# VHH mutants against a RelE-like toxin

## Target and site

The target was a RelE-like cytotoxic translational repressor from a bacterial toxin-antitoxin system; the sequence may cover only one domain of it. RelE-type toxins are best known for cutting messenger RNA at the ribosome.

Target sequence: MAYTSTVKYAPMSLVEMPEFTERAEELLSEEQCYELLTHIAQNPECGDVMPGTGGVRKLRWALAGKGKRGGARVIYYYHDRHMPILLITMYPKSAKRDLSQAEKNELKKLMPVLVTTYKSRRRGER

The binder was a nanobody of 120 residues, numbered sequentially along the chain rather than by an antibody scheme.

Starting binder sequence: QVQLQESGGGLVQPGGSLRLSCTASESLSSLFKVGWYRQISGKERELVARILIQTGRTDYSDSVKGRFTITRDNTKNTVYLQMNSLKRGDTAVYYCNAVRLRFTDTEDIWGQGTQVTVSS

Backbone model:
Amino acid sequence: MAYTSTVKYAPMSLVEMPEFTERAEELLSEEQCYELLTHIAQNPECGDVMPGTGGVRKLRWALAGKGKRGGARVIYYYHDRHMPILLITMYPKSAKRDLSQAEKNELKKLMPVLVTTYKSRRRGER
Amino acid sequence: QVQLQESGGGLVQPGGSLRLSCTASESLSSLFKVGWYRQISGKERELVARILIQTGRTDYSDSVKGRFTITRDNTKNTVYLQMNSLKRGDTAVYYCNAVRLRFTDTEDIWGQGTQVTVSS
């Protein structure tokens, strides 16, 4: 049987890590933040996977009225549709070009711990 | 485990100047923002001045704009508050505060405070 049903996916749930929240408040208006979060929730794979991080993605995001040079970098993790997208950090392009190797190594160690944490919470541990 | 050491407080006459120093036990580059708060007797602790380490952007309370200047010296891991045109209303304990960001955590670090007294 060649029947296929179109599976409709709701936008992904998002969780903001504390560093993301602090940096987003300094960099974005509420409207800009809503636009960014909506985009990621609807397009979980829009950022490029950063090698050496355990699957963390980097999204290049243009800030309104700033052109290419006024952009930001959004660091987030998408595992699969069974847990929320984790918003890790963000920074303006002018502040740094890329995460350090030490930061990438830290993320690589951190991601499995977070996956275990957020998948355990979804199961509703007694 | 970042520690902050303040110095530079003291007694000064109205119209005088003081410079507060806040030295971090680690590189300033590991911090998101560093600032000064003060607690005037009988009031809540309030922001005085703050600097975002990566961008150098500064914020000042309205009560000190034009009189106080926050600066930093990354080579000495030190943030300074230059206080000019001091008024009796500036009498307070001044606290250095730093915010460290970690991916999953935010840490507020406070100094012990230094007394500034403006009196004739």
């Amino acid at each position: 049987m060649a029947y296929t049903s179109t599976v409709k996916y709701a936008p992904m749930s998002l969780v903001e890590m504390p560093e993301f929240t602090e940096r987003a408040e300094e960099l974005l208006s509420e409207e800009q933040c809503y636009e960014l979060l909506t985009h990621i929730a609807q397009n979980p794979e829009c950022g490029d996977v950063m090698p050496g991080t355990g699957g963390v993605r980097k999204l290049r995001w243009a800030l309104a009225g700033k052109g290419k040079r006024g952009g930001a970098r959004v660091i987030y993790y998408y595992h699969d549709r069974h847990m929320p997208i984790l918003l890790i950090t963000m920074y303006p392009k002018s502040a740094k070009r890329d995460l350090s190797q030490a930061e990438k190594n830290e993320l690589k160690k951190l991601m499995p711990v977070l996956v275990t944490t957020y998948k355990s919470r979804r199961r509703g541990e007694r | 485990q970042v520690q902050l050491q303040e110095s530079g407080g003291g007694l000064v006459q109205p119209g005088g100047s003081l410079r507060l120093s806040c030295t971090a036990s680690e590189s300033l580059s590991s911090l998101f923002k560093v600032g000064w708060y003060r607690q005037i007797s009988g009031k809540e602790r309030e922001l005085v001045a703050r600097i975002l380490i990566q961008t150098g952007r500064t914020d000042y309370s309205d009560s000190v704009k034009g009189r106080f200047t926050i600066t930093r010296d990354n080579t000495k891991n030190t943030v300074y508050l230059q206080m000019n045109s001091l008024k009796r209303g500036d009498t307070a304990v001044y606290y250095c505060n730093a915010v460290r960001l970690r991916f999953t955590d935010t840490e507020d670090i406070w100094g012990q405070g230094t007394q500034v007294t403006v009196s004739s």

Both the structures and the outcomes below were computed from predicted models and judged at the binding interface; nothing was measured.

The modelled site had two neighbouring parts. One was a charged helix surface with target residues E19, E22, R23 and E26. The other was a greasier patch formed by target I88, L107, L110 and L114, edged by the acids E103 and E106. In the starting binder, CDR1 and CDR2 faced the first part: K33 and R57 formed salt bridges with target E26, while F32 packed against R23 and E26. CDR3 covered the rest. Its L101 lay against E19, E22 and R23, and its F103 reached the greasy patch.

## F103M and D105N

The likely effect of F103M with D105N was that binding got weaker. In the working design, F103 packed on target I88, E103, E106, L107 and L110, and its backbone hydrogen-bonded to E19. D105, also in CDR3, made only slight contact with P18. The mutant's pose was too uncertain to read new contacts. Methionine is greasy but not aromatic, so it may have filled the patch less well, though the pair was not separated. The working design stayed as it was.

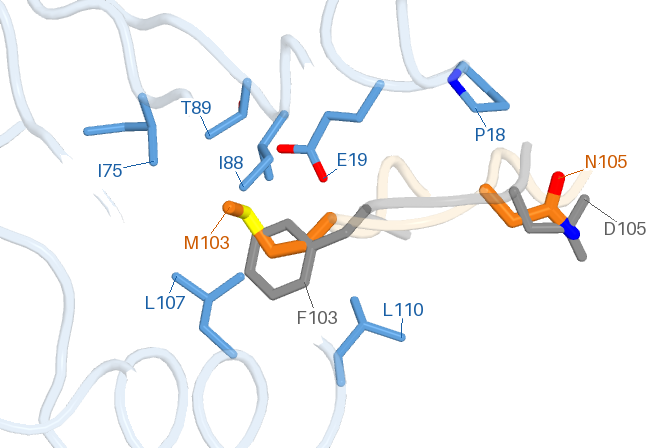
F103M and D105N (orange) over the old side chains (gray), with target residues (blue) including P18, E19, I88, L107 and L110; the mutant is laid onto the earlier pose. Dashes in these pictures mark polar contacts in a single prediction; a bond that most other predictions lack is treated as absent in the text.

## D105E

Evaluated next was D105E, in CDR3. This binder was predicted to bind about as strongly as the working design. D105 had only grazed target P18, and the mutant gave no reliable contacts for E105. The mutation kept the negative charge and added length, at a place where little seemed to depend on the side chain. It was not carried forward.

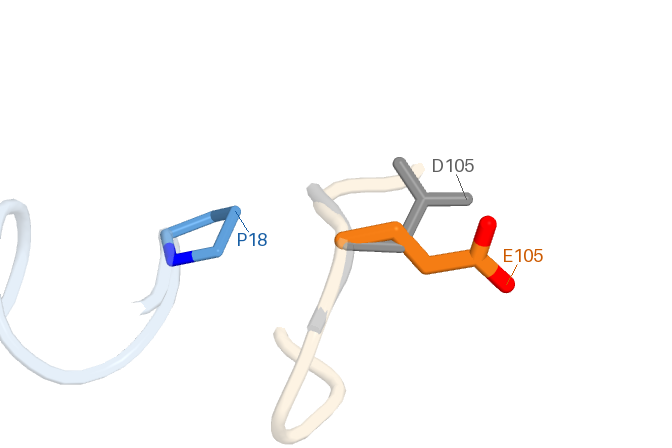
D105E beside target residue P18.

## R50K and R102H

Once R50K (CDR2) and R102H (CDR3) were considered together, binding to the target was expected to increase relative to the working design. Residue 50 had no steady target contact before or after. R102 had only brushed E19, whereas H102 hydrogen-bonded to target E106 and packed on it. Histidine's polar ring can do both, which may have helped. There were costs elsewhere: the K33 salt bridge with E26 disappeared, as did contacts from L101 to R23 and from T104 to L110. The two mutations were not tested apart, so neither earns the credit alone. Both were carried forward.

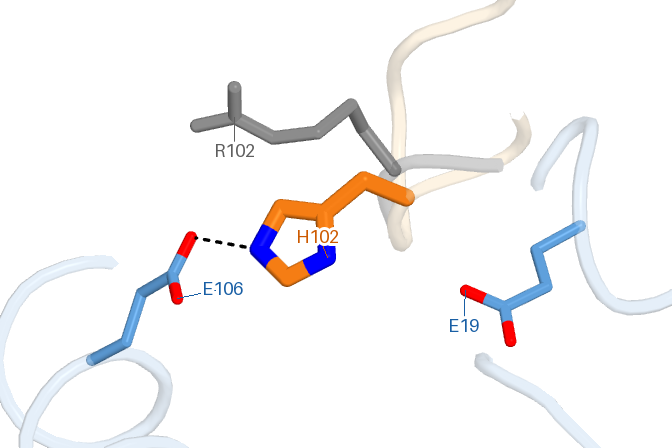
R102H near target residues E19 and E106.

## F103Y

Here F103Y was examined, and predicted binding to the target was greatly diminished by it. In the working design, F103 still packed on target I88, E103, E106, L107 and L110, and its backbone was hydrogen-bonded to E19. Tyrosine keeps the aromatic ring but adds a polar hydroxyl, which may be costly in a largely greasy pocket. The mutant's pose was not reliable enough to show where Y103 went. The working design was kept.

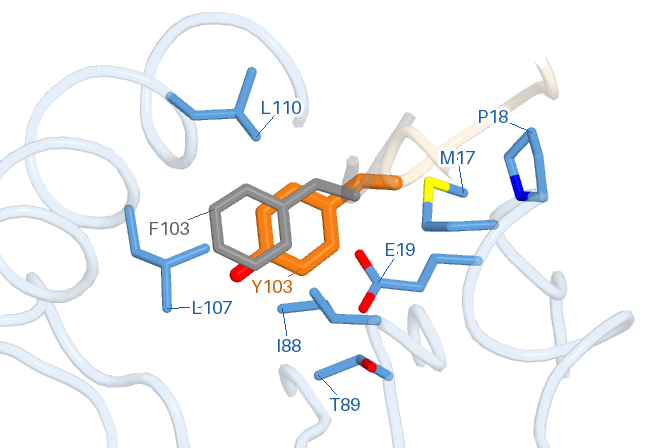
F103Y laid onto the earlier pose, with target residues including E19, I88, L107 and L110.

## F103W

Against the working design, F103W likely lost on binding, and by a wide margin. The starting contacts were those just described for F103. Tryptophan is aromatic and mostly greasy, but larger than phenylalanine, so the space beside I88, L107 and L110 may not have accommodated it. That remains an inference, because this model also lacked a dependable pose. The mutation was dropped.

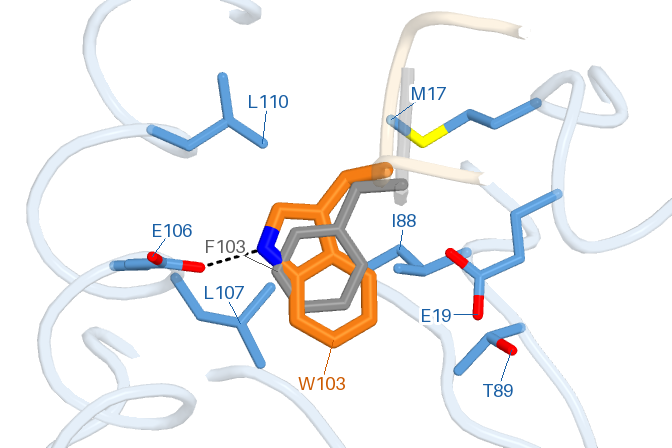
F103W with target residues including E19, I88, E106, L107 and L110.

## L101P

The likely effect of L101P was that binding got much weaker. L101, in CDR3, had packed on target E19 and E22, lying against the carbon portions of these acidic side chains. Proline is smaller and restricts the backbone, so it may have disturbed the loop as well as trimmed the contact. No trustworthy pose came out for the mutant, and the working design did not change.

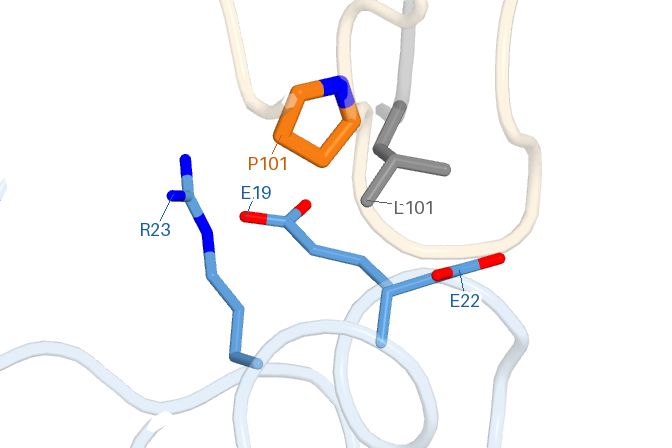
L101P beside target residues E19, E22 and R23.

## T104V

Evaluated here was T104V, in CDR3. This binder was predicted to bind more weakly than the working design. T104 had packed on target M17 and L114; V104 kept both contacts and added L110. A greasier side chain with more greasy neighbours might have been expected to help, so the contacts don't explain the result. The mutation was not kept.

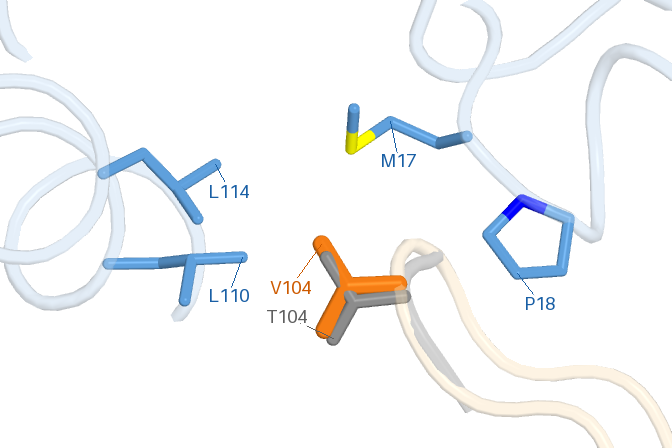
T104V among target residues M17, P18, L110 and L114.

## Q54E

Once Q54E, in CDR2, was considered, binding to the target was expected to increase relative to the working design. Q54 had hydrogen-bonded to target R23. E54 formed a salt bridge with that same arginine and also packed on A95. Placing a negative charge opposite a positive one is a likely reason for the gain.

Other contacts moved too. K33 regained its salt bridge with E26 and L101 its contact with R23, while H102 lost its contacts with E106. The mutation was carried forward.

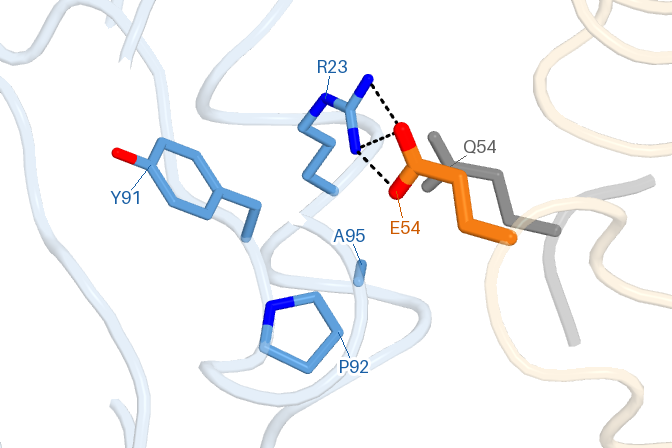
Q54E facing target residue R23, with Y91, P92 and A95 nearby.

## E54S and D59E

Here E54S and D59E, both in CDR2, were examined together, and predicted binding to the target was diminished by them. E54 had held the salt bridge with R23; S54, short and uncharged, hardly reached it. D59 had sat near target E26, an unfavourable pairing of like charges, and E59 no longer made steady contact there. The K50 salt bridge with E26 was also lost, although H102 regained E106. Losing the charge pair at R23 probably mattered, but the mutations were not separated. The working design was retained.

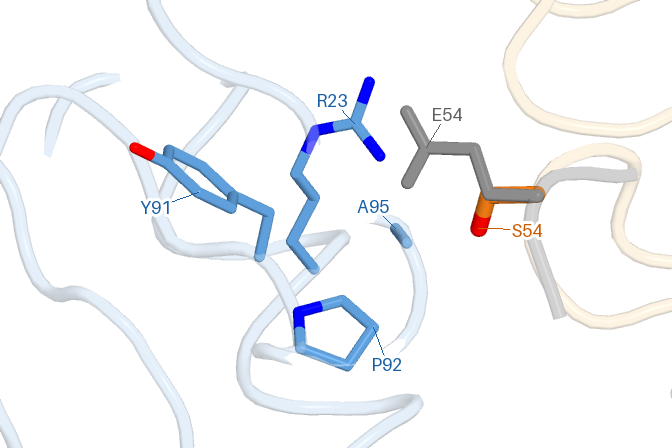
E54S near target residues R23, Y91, P92 and A95.

## L101F and F103H

Against the working design, L101F with F103H likely lost on binding by a wide margin. L101 had packed on target E19, E22 and R23, while F103 had packed on residues including I88, T89 and L107. The double mutant had no dependable pose. Histidine is more polar than phenylalanine and may suit the greasy patch poorly, but the contribution of L101F cannot be told apart. Neither mutation was kept.

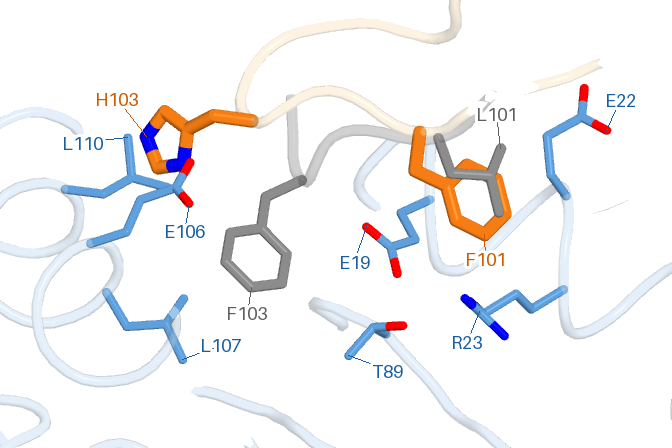
L101F and F103H laid onto the earlier pose, with target residues including E19, E22, I88's neighbour T89, and L107.

## L101H and F103W

The likely effect of L101H with F103W was that binding got much weaker. This time the contacts could be read. H101 packed on target E19 and E22 and hydrogen-bonded to E22. W103 packed on I88, L99, E103, L107 and L110 and hydrogen-bonded to E106, but the backbone hydrogen bond to E19 was gone. Farther away, F32 lost its packing on E26 and K33 its salt bridge there. The new local contacts may not have made up for these losses. The pair was rejected without showing which mutation did more harm.

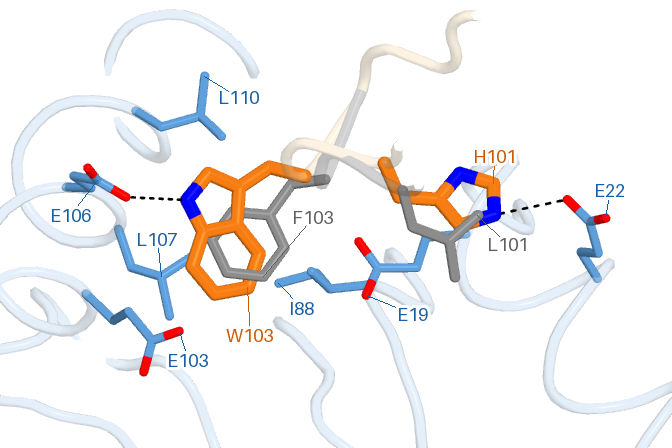
L101H and F103W with target residues including E19, E22, I88, E106 and L110.

## K33R and K50R

Evaluated together were K33R in CDR1 and K50R in CDR2. This binder was predicted to bind more weakly than the working design. Both arginines kept the positive charge and the salt bridges: R33 with target E22 and E26, R50 with E26. The one recorded loss was the packing of residue 33 on E26. That is a thin explanation, and the pair leaves open which position was responsible. Both lysines stayed.

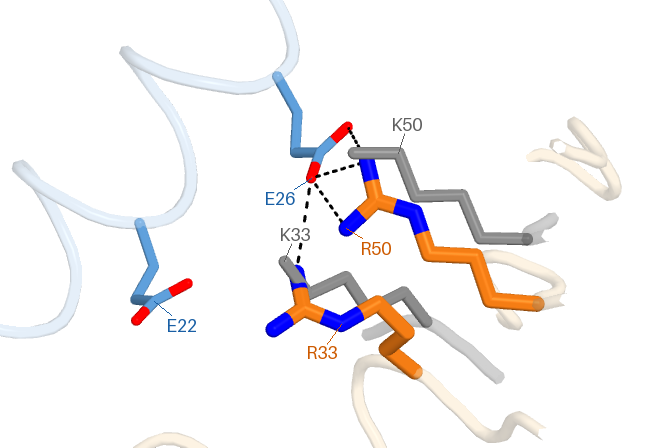
K33R and K50R facing target residues E22 and E26.

## F32Y

Once F32Y, in CDR1, was considered, binding to the target was expected to decrease relative to the working design. F32 had packed on target E22, R23 and E26. Y32 gained a hydrogen bond to E26 and packed on E26, L27 and P92, but the whole pose shifted, and T106 lost its contacts with P18 and E22. The added polar hydroxyl may have favoured a different, less suitable placement. The working design kept F32.

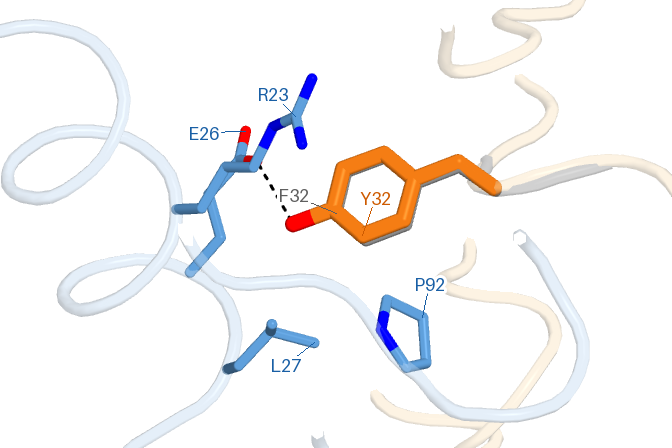
F32Y with target residues R23, E26, L27 and P92, the old binder laid onto the new pose.

## F103E

Here F103E was examined, and predicted binding to the target was greatly diminished by it. F103 had packed among I88, T89 and L107, close to the acids E19, E103 and E106. A glutamate there would bring negative charge to a greasy pocket already edged with negative charge, a likely reason for the loss. No reliable pose was available to confirm it, and the mutation was discarded.

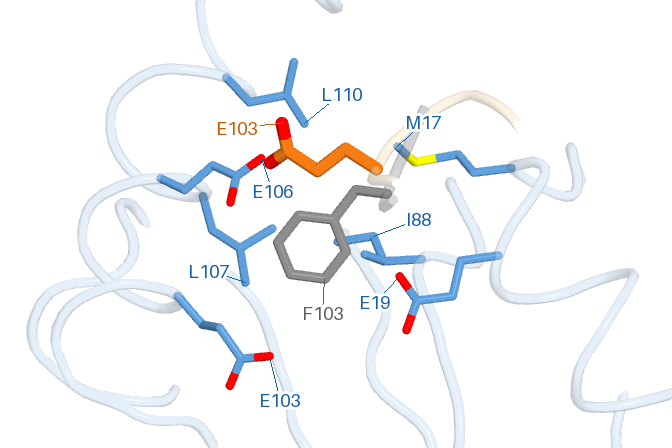
F103E laid onto the earlier pose, with target residues including E19, I88, E103, E106 and L107.

## F103N

Against the working design, F103N likely lost on binding, again by a wide margin. Asparagine carries no charge, but it is small and polar, so it could offer little to the greasy surface F103 had covered. The mutant's pose was again too uncertain to read. F103 remained.

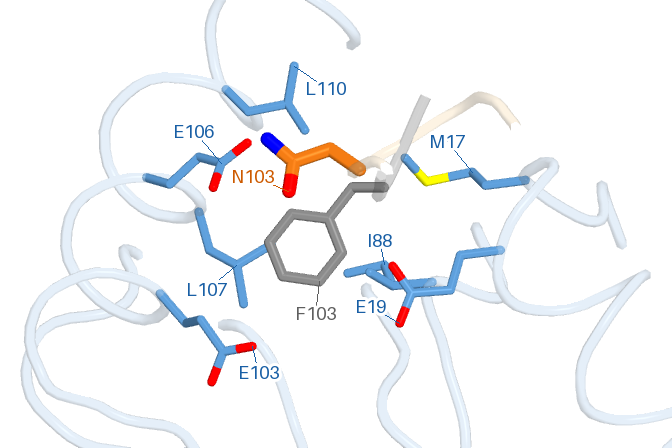
F103N laid onto the earlier pose, with target residues including E19, I88, L107 and L110.

## K50Y

The likely effect of K50Y, in CDR2, was that binding got much weaker. K50 had formed a salt bridge with target E26. Tyrosine is bulkier and has no positive charge, so that pairing could not be kept. The mutant lacked a dependable pose, and K50 was retained.

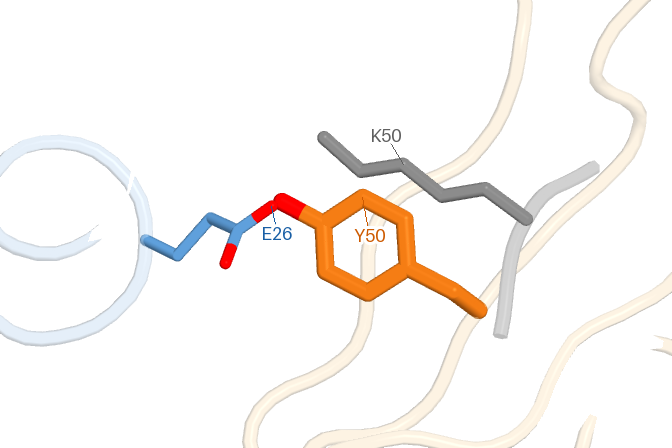
K50Y beside target residue E26.

## T106K

Evaluated here was T106K, in CDR3. This binder was predicted to bind more strongly than the working design. T106 had packed on target P18 and E22; K106 kept the contact with E22 and added a salt bridge to it. The new positive charge beside an acid is the likely reason. H102 also regained its hydrogen bond to E106, while L101 lost its contact with R23. The mutation was carried forward.

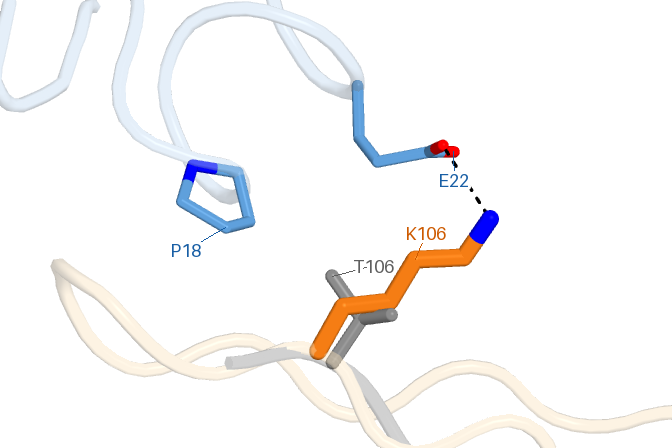
T106K near target residues P18 and E22.

## The resulting design

The best design was therefore the starting binder with R50K, R102H, Q54E and T106K. Its predicted binding was far stronger than the starting binder's, and its modelled interface was confident.

Final binder sequence: QVQLQESGGGLVQPGGSLRLSCTASESLSSLFKVGWYRQISGKERELVAKILIETGRTDYSDSVKGRFTITRDNTKNTVYLQMNSLKRGDTAVYYCNAVRLHFTDKEDIWGQGTQVTVSS

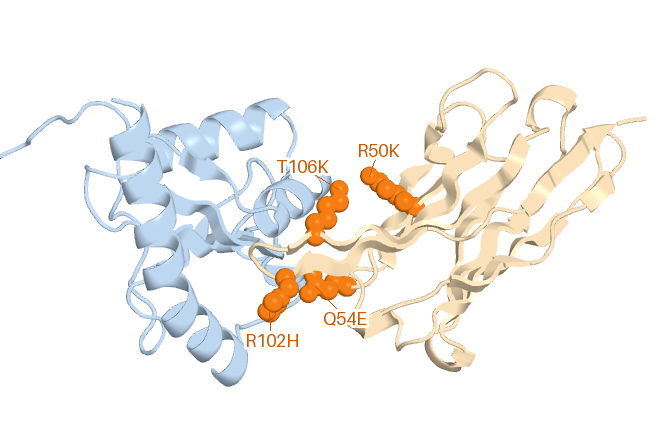
The whole final complex, with the target in pale blue, the binder in pale orange and the side chains that differ from the start as orange spheres.

## What this target wants from a binder

The predictions favor matching charge along the target's helix. Positive side chains suit its acids: K33 and K106 pair with E22, and K33, K50 and R57 with E26. At 50, losing the charge was predicted to be very costly. Lysines at 33 and 50 were preferred to arginines as a pair, for reasons the contacts barely show. At 54, a negative side chain suits R23, and glutamate was favored over glutamine.

Position 103 carries the greasy patch, and the predictions favor phenylalanine there. Tyrosine, tryptophan, glutamate and asparagine each lost heavily on their own; methionine and histidine also lost, but only alongside other mutations. Being aromatic or greasy was not enough.

Leucine is favored at 101, where proline should be avoided; phenylalanine and histidine were tried only with changes at 103. Phenylalanine is favored over tyrosine at 32, and threonine over valine at 104. Histidine at 102 can engage E106, but its benefit was never separated from R50K, and that contact came and went. Position 105 tolerated glutamate in place of aspartate, so it looks less critical, while the effect of D59E remains unresolved.